# Mutating an antibody Fv against a ricin B lectin domain

The target was a ricin B lectin domain-containing protein from Actinomycetes.

Target sequence: MPAPQASKGASTITGSGGKCLAAGPVTLYGGTALQLYDCDGSASQNWSVASDGSLRSRGECMDVRDAGTVNGSQVQLFSCNTTPAQHWTYTSRRELVNPQSGRCLDADRLEIWDCTGGTDQKWTLPSP

Starting Fv, with each chain numbered sequentially: VH: EVQLVESGGGLVQPGGSLRLSCAASGFSISDGSMSWVRQAPGKGLEWVATISGGGGSTYYLDSVKGRFTISRDSSKNTLYLQMNSLRAEDTAVYYCAPSGQTGFPYWGQGTLVTVSS VL: DIQMTQSPSSLSASVGDRVTITCKASQNIANLLAWYQQKPGKAPKTLIYLASKLATGVPSRFSGSGSGTDFTLTISSLQPEDFATYFCLQSLNFPSTFGQGTKVEIK

Predicted structure:
């Protein structure tokens, strides 16, 4: 059994219920679905926080599908493209806000939604 | 297996109306954007309308705006295109497809609309 | 609106030939470019999305390249089933717009 090492960035994004954000299957829309699962240490739950405001997993970026700005726009893992749809701000209220839409990542359906302050919109990021 | 079956095409006089349907299976039409794309006989492809996932925002080609309405019924997993005030230039095969910034991954077989006196 | 211009509008080729089709966007569309194949009387079929990613089930003789404004579809060794019309599509902005098509015919 390999010994775990203290890591500057625990590599997970954790949300509602202490579950880990995970890359799921590629969808018919060409991106990768996001899901919340029990934390299992797998590469599908490995994230990094980039200095350009992107959140990255397996070389791809957290992305609001189709650059949507309205409530219910799906969030996915997608080819990094430096657009505002892939820019996220982590707030002191533990929200992940997409500044283009002004909306928060919501755990219920992995979508952006009006920021409510609710627990489904609170996240813990890896340390930089 | 993703399947898309368009129906409701036919012959109609100018100024008339038709409603096209697209029955989808293998995925939920509410999870993402759905579009209509048309192709006039012997011509290229032309995007017509999109209804987005989530909030259901709608987008239209300028020449059909105000005449066509895209909608969906999630309980039937069916996309619709209501076409009013039809013109000869609307004559085409109409395809439905899930859509997005990656384009149109799957297409139905199409349904022919002919607008003729 | 973003205009998509394909070249050539048609070409004649033999089985085994390398075929190259280009698509030029009137403004930068990053990699939001797809390629479709259409045979007479059939719906289009996706070949390439995101400029270079091969759609499921598409043979590896098809490839896409480019970003920004200039894009290329290549068929490395033309097969009998590849005689068809090919379209590019930009999906950055509404209206989504197609190129005018390139008809690949048997010589």
């Amino acid at each position: 059994m390999p010994a775990p090492q203290a890591s500057k960035g625990a590599s997970t994004i954790t949300g509602s219920g202490g579950k880990c954000l995970a890359a799921g299957p590629v969808t018919l829309y060409g991106g990768t679905a996001l899901q919340l699962y029990d934390c299992d240490g797998s590469a599908s739950q490995n994230w990094s926080v980039a200095s350009d405001g992107s959140l990255r997993s397996r070389g791809e970026c957290m992305d609001v599908r189709d650059a949507g700005t309205v409530n219910g726009s799906q969030v996915q893992l997608f080819s990094c493209n430096t657009t505002p749809a892939q820019h996220w701000t982590y707030t002191s209220r533990r929200e992940l806000v997409n500044p283009q839409s002004g909306r928060c990542l919501d755990a219920d359906r992995l979508e952006i939604w009006d920021c409510t302050g609710g627990t489904d919109q609170k996240w813990t990021l890896p340390s930089p | 297996e993703v399947q898309l079956v368009e129906s409701g095409g036919g012959l109609v006089q100018p100024g008339g109306s038709l409603r096209l349907s697209c029955a989808a299976s293998g995925f939920s039409i509410s999870d993402g954007s759905m579009s209509w794309v048309r192709q006039a006989p012997g011509k290229g492809l032309e995007w017509v309308a999109t209804i987005s996932g989530g909030g259901g925002s709608t987008y239209y080609l300028d020449s059909v705006k105000g005449r066509f309405t895209i909608s969906r019924d999630s309980s039937k997993n069916t996309l619709y295109l209501q076409m009013n005030s039809l013109r000869a230039e609307d004559t085409a095969v109409y395809y439905c497809a899930p859509s997005g910034q990656t384009g149109f991954p799957y297409w139905g077989q199409g349904t022919l609309v002919t607008v003729s006196s | 609106d973003i205009q998509m211009t394909q070249s050539p509008s048609s070409l004649s080729a033999s089985v085994g030939d390398r075929v190259t089709i280009t698509c030029k966007a009137s403004q930068n569309i990053a990699n939001l470019l797809a390629w479709y194949q259409q045979k007479p009387g059939k719906a289009p079929k996706t070949l390439i999305y995101l400029a270079s990613k091969l759609a499921t089930g598409v043979p590896s003789r098809f490839s896409g390249s480019g970003s920004g404004t200039d894009f290329t579809l290549t068929i490395s060794s033309l097969q009998p089933e590849d005689f068809a019309t090919y379209f590019c599509l930009q999906s950055l902005n509404f209206p989504s717009t197609f190129g005018q098509g390139t008809k690949v015919e048997i010589k």

All structures and effects described here were predicted by computation, and none was measured in an experiment.

## Step 1. Heavy-chain D31->L + T102->Q

The D31->L + T102->Q variant's predicted engagement with the target faded, and the starting Fv remained the working design. In that Fv, heavy-chain D31 in CDR-H1 hydrogen-bonded through its backbone to target R65. Heavy-chain T102 in CDR-H3 hydrogen-bonded to the backbone of target Y29 and rested against target Y29 and F78.

The variant could not be placed reliably, so its contacts were unknown. The longer glutamine may have fitted poorly between the aromatic residues, or leucine may have been a poor substitute for an acid near an arginine.

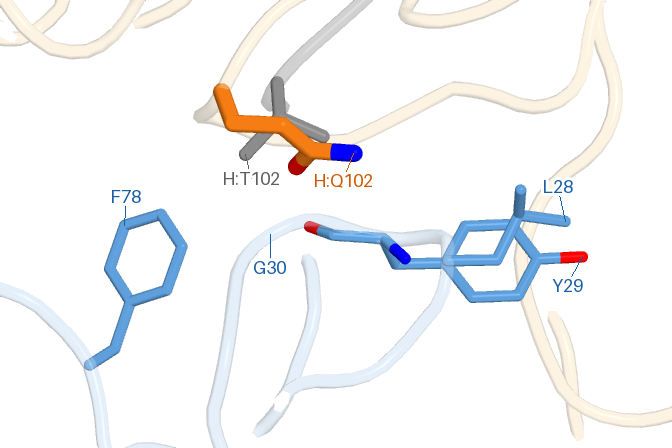
Heavy-chain T102->Q, with the old side chain in gray, the new one in orange and target L28, Y29, G30 and F78 in blue. Each close-up shows one of several predicted models, with close polar atoms joined by dashes; the text goes by what most predictions agree on, which may be fewer bonds.

## Step 2. Heavy-chain G55->I + T102->Y

With G55->I + T102->Y, the complex was predicted to form much less readily, and both mutations were dropped. Heavy-chain G55 in CDR-H2 had only grazed target V70 and N71, while T102 sat against target Y29 and F78.

Again, no trustworthy binding geometry emerged. Tyrosine could have crowded the threonine's site, and isoleucine could have restricted a glycine-rich loop, but their effects could not be separated.

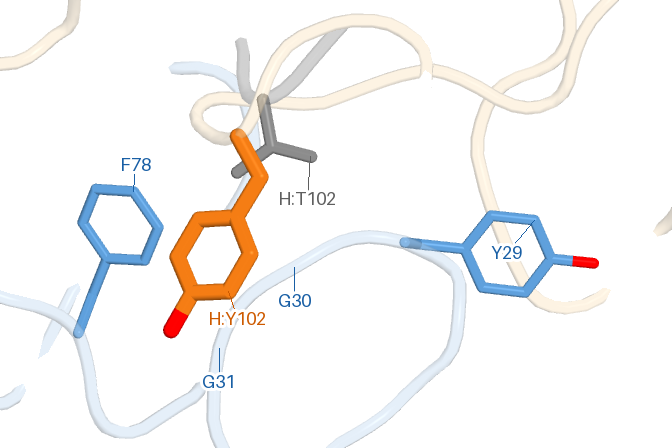
Heavy-chain T102->Y near target Y29, G30, G31 and F78.

## Step 3. Light-chain L50->I

Carrying L50->I, the binder was predicted to bind better, and it became the working design. Light-chain L50 in CDR-L2 had packed against target F78. Isoleucine kept that contact and also reached target S79.

Elsewhere, heavy-chain Q101 gained hydrogen bonds to target Q76 and the backbone of target D66, along with packing against target F78, while heavy-chain P105 lost contact with target L28. Isoleucine matches leucine in size but branches closer to the backbone, so a better hydrophobic fit may have helped CDR-H3 settle as well.

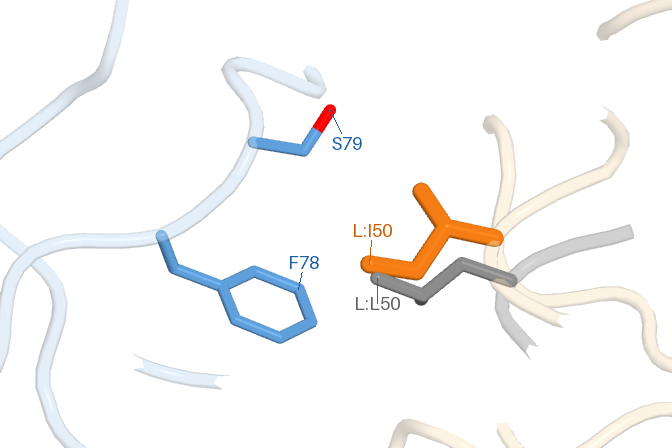
Light-chain L50->I beside target F78 and S79.

## Step 4. Heavy-chain S28->I + light-chain I50->F

The complex with the S28->I + I50->F variant was predicted to be far less tight, so the working design stayed as it was. Heavy-chain S28 in CDR-H1 had made no consistent contact, whereas light-chain I50 lay against target F78 and S79.

The modelling did not settle on a convincing complex. A phenyl ring may have been too large for a site that accepted leucine and isoleucine, although the heavy-chain mutation could also have been responsible.

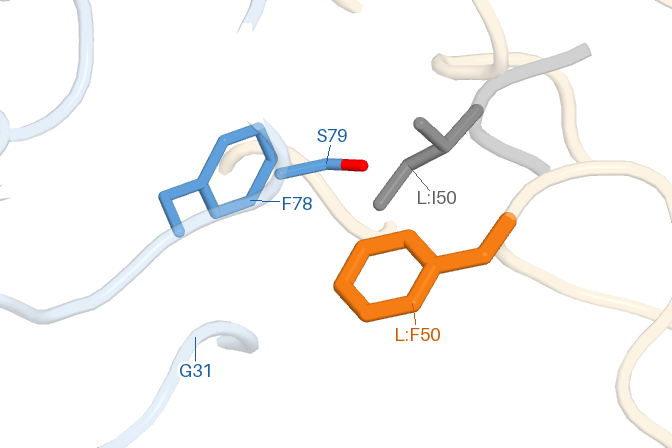
Light-chain I50->F with target G31, F78 and S79.

## Step 5. Heavy-chain S33->A + light-chain N31->L

For S33->A + N31->L, the computed result was a large loss of binding, and neither mutation was kept. Heavy-chain S33 in CDR-H1 had brushed target Y29 and D66, and light-chain N31 in CDR-L1 had hydrogen-bonded to target S79.

The variant's position on the target was uncertain. Both replacements removed a polar group, and leucine had no side-chain atom able to hydrogen-bond with target S79. That was a possible cost, but it was not isolated from the serine mutation.

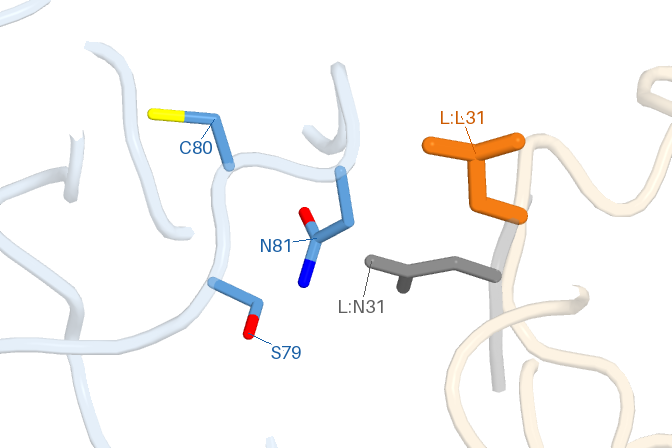
Light-chain N31->L next to target S79, C80 and N81.

## Step 6. Heavy-chain T102->S + light-chain F94->L

T102->S + F94->L improved predicted binding, and both mutations entered the working design. Heavy-chain S102 retained the hydrogen bond to the backbone of target Y29 but gave up threonine's packing against target Y29 and F78. Neighbouring heavy-chain Q101 gained packing against target R65. Light-chain position 94, in CDR-L3, had no lasting target contact before or after.

Serine kept the hydroxyl while shedding a methyl group, which may have eased a tight fit. An indirect contribution from light-chain L94 could not be excluded.

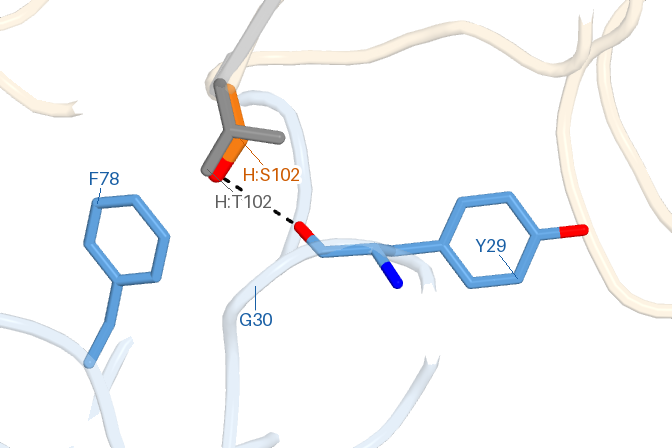
Heavy-chain T102->S alongside target Y29, G30 and F78.

## Step 7. Light-chain S96->K

The S96->K variant's modelled engagement with the target fell sharply, and serine was retained. Neither residue at this CDR-L3 position made a steady target contact, although a hydrogen bond between light-chain N31 and target N81 disappeared.

The contacts did little to explain so large a loss. This part of CDR-L3 usually lies near the heavy chain, so a long, charged side chain may have disturbed the arrangement of the binding loops.

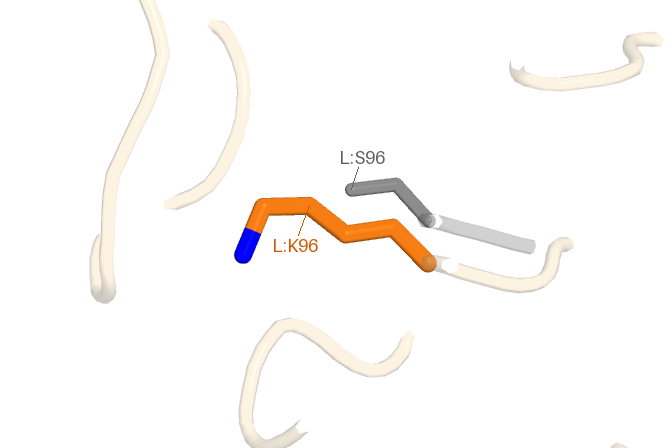
Light-chain S96->K, with no target residue close enough to be drawn.

## Step 8. Heavy-chain G54->Q + Q101->R

With G54->Q + Q101->R, the complex was expected to form more readily, and this variant became the working design. Heavy-chain G54 in CDR-H2 had no regular contact, but glutamine reached target G72.

In CDR-H3, heavy-chain R101 kept Q101's packing against target D66 and the hydrogen bond from its own backbone to that residue, and it added a hydrogen bond to target T83. It gave up hydrogen bonds to target D63, Q76 and the D66 backbone, as well as packing against target R65 and F78. Heavy-chain S102 gained contact with target F78, and light-chain N31 lost its bond to target N81.

Arginine's reach and positive charge plausibly suited a region containing target D63 and D66, though no salt bridge to either was seen. The gain could have come from either mutation or both.

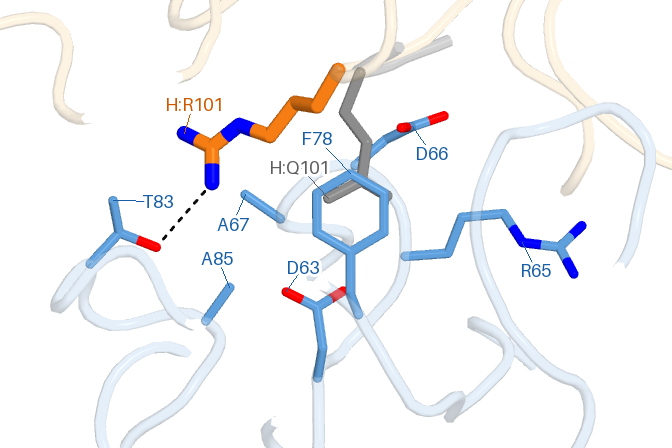
Heavy-chain Q101->R among target D63, R65, D66, A67, F78, T83 and A85.

## Step 9. Light-chain N31->S

Carrying N31->S, the binder was predicted to bind about as well as the working design, which kept its asparagine. Light-chain N31 had hydrogen-bonded to target S79 and the backbone of target C80, whereas the shorter serine only skimmed S79. Heavy-chain R101 picked up packing against target F78.

The asparagine's hydrogen bonds therefore appeared dispensable, or their loss was offset. This also cast doubt on the lost bond to target S79 as the whole explanation for step 5.

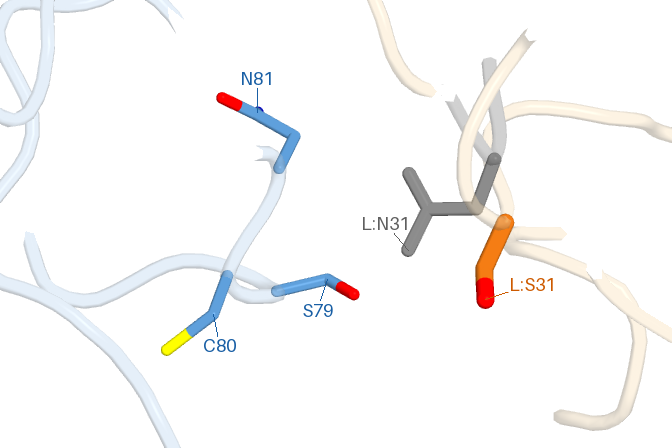
Light-chain N31->S near target S79, C80 and N81.

## Step 10. Heavy-chain S102->R

The modelled complex with the S102->R variant was far less tight, and the mutation was discarded. Heavy-chain S102 had hydrogen-bonded to the backbone of target Y29 and touched target F78. With arginine, no dependable placement was found.

Because this mutation came alone, the loss could be assigned to position 102. The likely reason was that a long, charged side chain could not fit where a small hydroxyl had approached the target backbone.

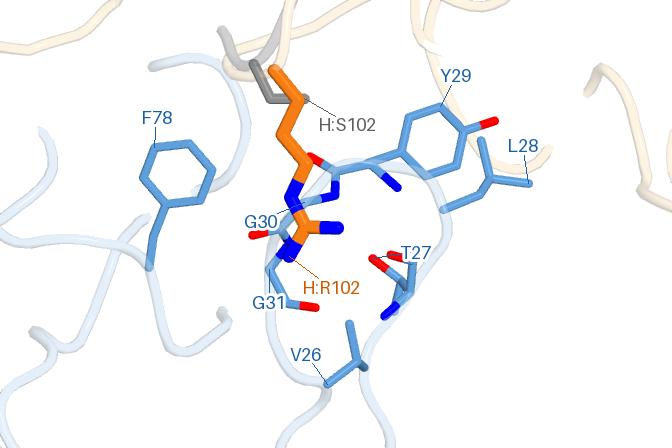
Heavy-chain S102->R, laid onto the earlier design's pose, with target V26, T27, L28, Y29, G30, G31 and F78.

## Step 11. Heavy-chain F27->I + light-chain L32->M

For F27->I + L32->M, the prediction was a loss of binding, and the working design was unchanged. Heavy-chain F27 in CDR-H1 had packed against target L28, and isoleucine touched both L28 and Y29. Light-chain L32 in CDR-L1 had packed against target F78, but methionine contacted target N81 instead.

On the heavy chain, V2 gained contact with target L28, the S28 backbone bonded to target Y29, and R101 met target F78. However, heavy-chain P98 and P105 came away from target L28, and S102 from target F78. The new contacts apparently did not make up for the packing lost around those hydrophobic residues, though neither mutation could be blamed alone.

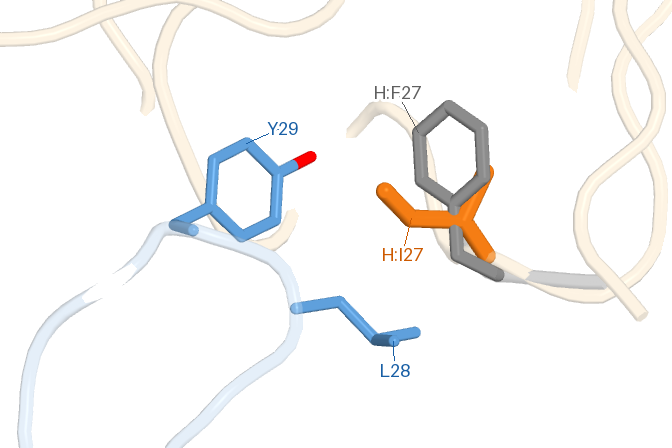
Heavy-chain F27->I beside target L28 and Y29.

## Step 12. Heavy-chain S102->D

S102->D worsened predicted binding and was not carried forward. Serine had hydrogen-bonded to the backbone of target Y29 and touched target F78. Aspartate packed against target Y29, G30 and F78, and bonded to the G30 backbone instead.

Heavy-chain G32 lost its backbone hydrogen bond to target Y29, and heavy-chain Y106 replaced P105 against target L28. Unlike a hydroxyl, a carboxylate cannot donate a hydrogen bond, and it is costly to bury beside aromatic rings. Either property may have weakened the hold on target Y29.

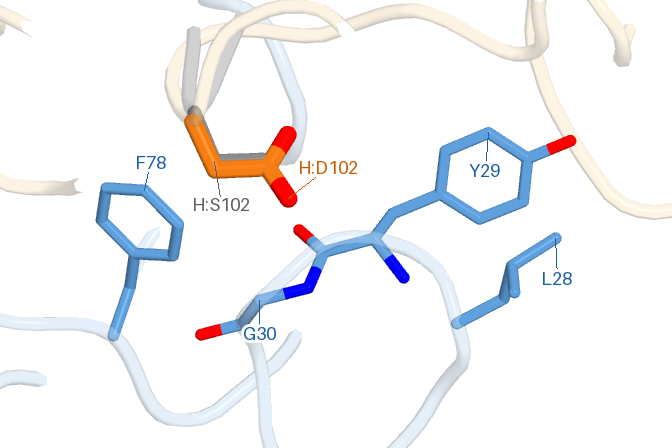
Heavy-chain S102->D with target L28, Y29, G30 and F78.

## Step 13. Heavy-chain R101->L + S102->M

The R101->L + S102->M variant's predicted engagement with the target dropped steeply, and both mutations were set aside. Heavy-chain R101 had hydrogen-bonded to target D66 and T83, and S102 to the backbone of target Y29.

The variant had no well-defined binding mode. These adjacent hydrophobic side chains could not reproduce the polar side-chain bonds, and methionine also added bulk at position 102. Either effect could have mattered.

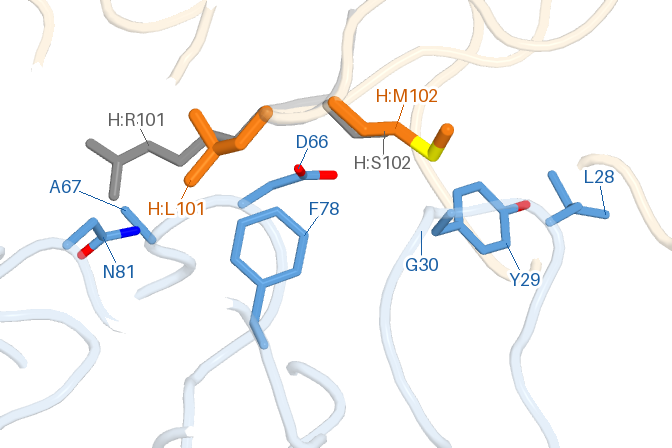
Heavy-chain R101->L + S102->M near target L28, Y29, G30, D66, A67, F78 and N81.

## Step 14. Heavy-chain R101->F + S102->K

With R101->F + S102->K, the complex was predicted to form far less readily, and the working design stood. Its heavy-chain R101 lay against target D66 and bonded to T83, while S102 met target Y29 and F78. The variant's contacts could not be established.

Phenylalanine removed the charge and side-chain hydrogen bonding at position 101. Lysine resembled the long, positive arginine of step 10 and may have been enough to cause the loss, so little could be concluded about phenylalanine.

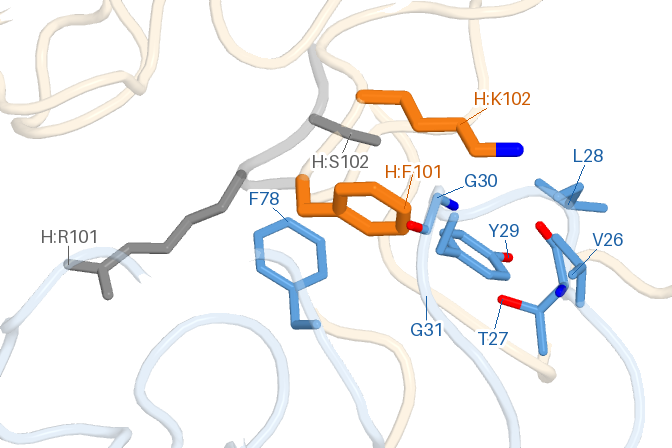
Heavy-chain R101->F + S102->K, laid onto the earlier design's pose, with target V26, T27, L28, Y29, G30, G31 and F78.

## The best design and what the target favored

The best design was the one from step 8, carrying heavy-chain G54->Q + Q101->R + T102->S and light-chain L50->I + F94->L. It was predicted to bind far better than the starting Fv, and its interface was modelled with confidence.

Final Fv: VH: EVQLVESGGGLVQPGGSLRLSCAASGFSISDGSMSWVRQAPGKGLEWVATISGQGGSTYYLDSVKGRFTISRDSSKNTLYLQMNSLRAEDTAVYYCAPSGRSGFPYWGQGTLVTVSS VL: DIQMTQSPSSLSASVGDRVTITCKASQNIANLLAWYQQKPGKAPKTLIYIASKLATGVPSRFSGSGSGTDFTLTISSLQPEDFATYFCLQSLNLPSTFGQGTKVEIK

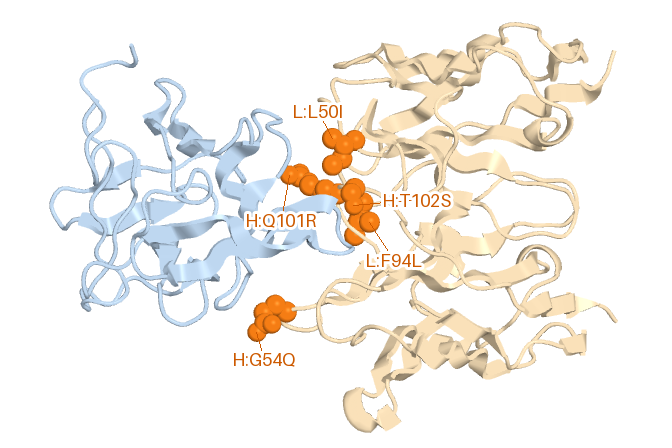
The whole final complex, with the target in pale blue, the binder in pale orange and the side chains that differ from the start as orange spheres.

The predictions favored hydrophobic packing around target L28 and F78. Heavy-chain F27, P98 and P105 covered L28, while light-chain L32 and I50 covered F78. Isoleucine at light-chain 50 was the only improvement traced to a single mutation.

At heavy-chain 102, they favored a small hydroxyl side chain bonded to the backbone of target Y29. At heavy-chain 101, they favored a long polar residue beside target D66, with arginine reaching target T83 in the best design, where heavy-chain Q54 also touched target G72. Backbone hydrogen bonds from heavy-chain D31 and G32 to target R65 and Y29, and a salt bridge from light-chain K53 to target E60, were present in both the starting and final designs. Light-chain 31 accepted asparagine or serine.

The clearest things to avoid, by prediction, were charged or bulky residues at heavy-chain 102 and lysine at light-chain 96. Hydrophobic replacements at heavy-chain 101, phenylalanine at light-chain 50 and leucine at light-chain 31 also appeared in poorer variants, but only alongside other mutations.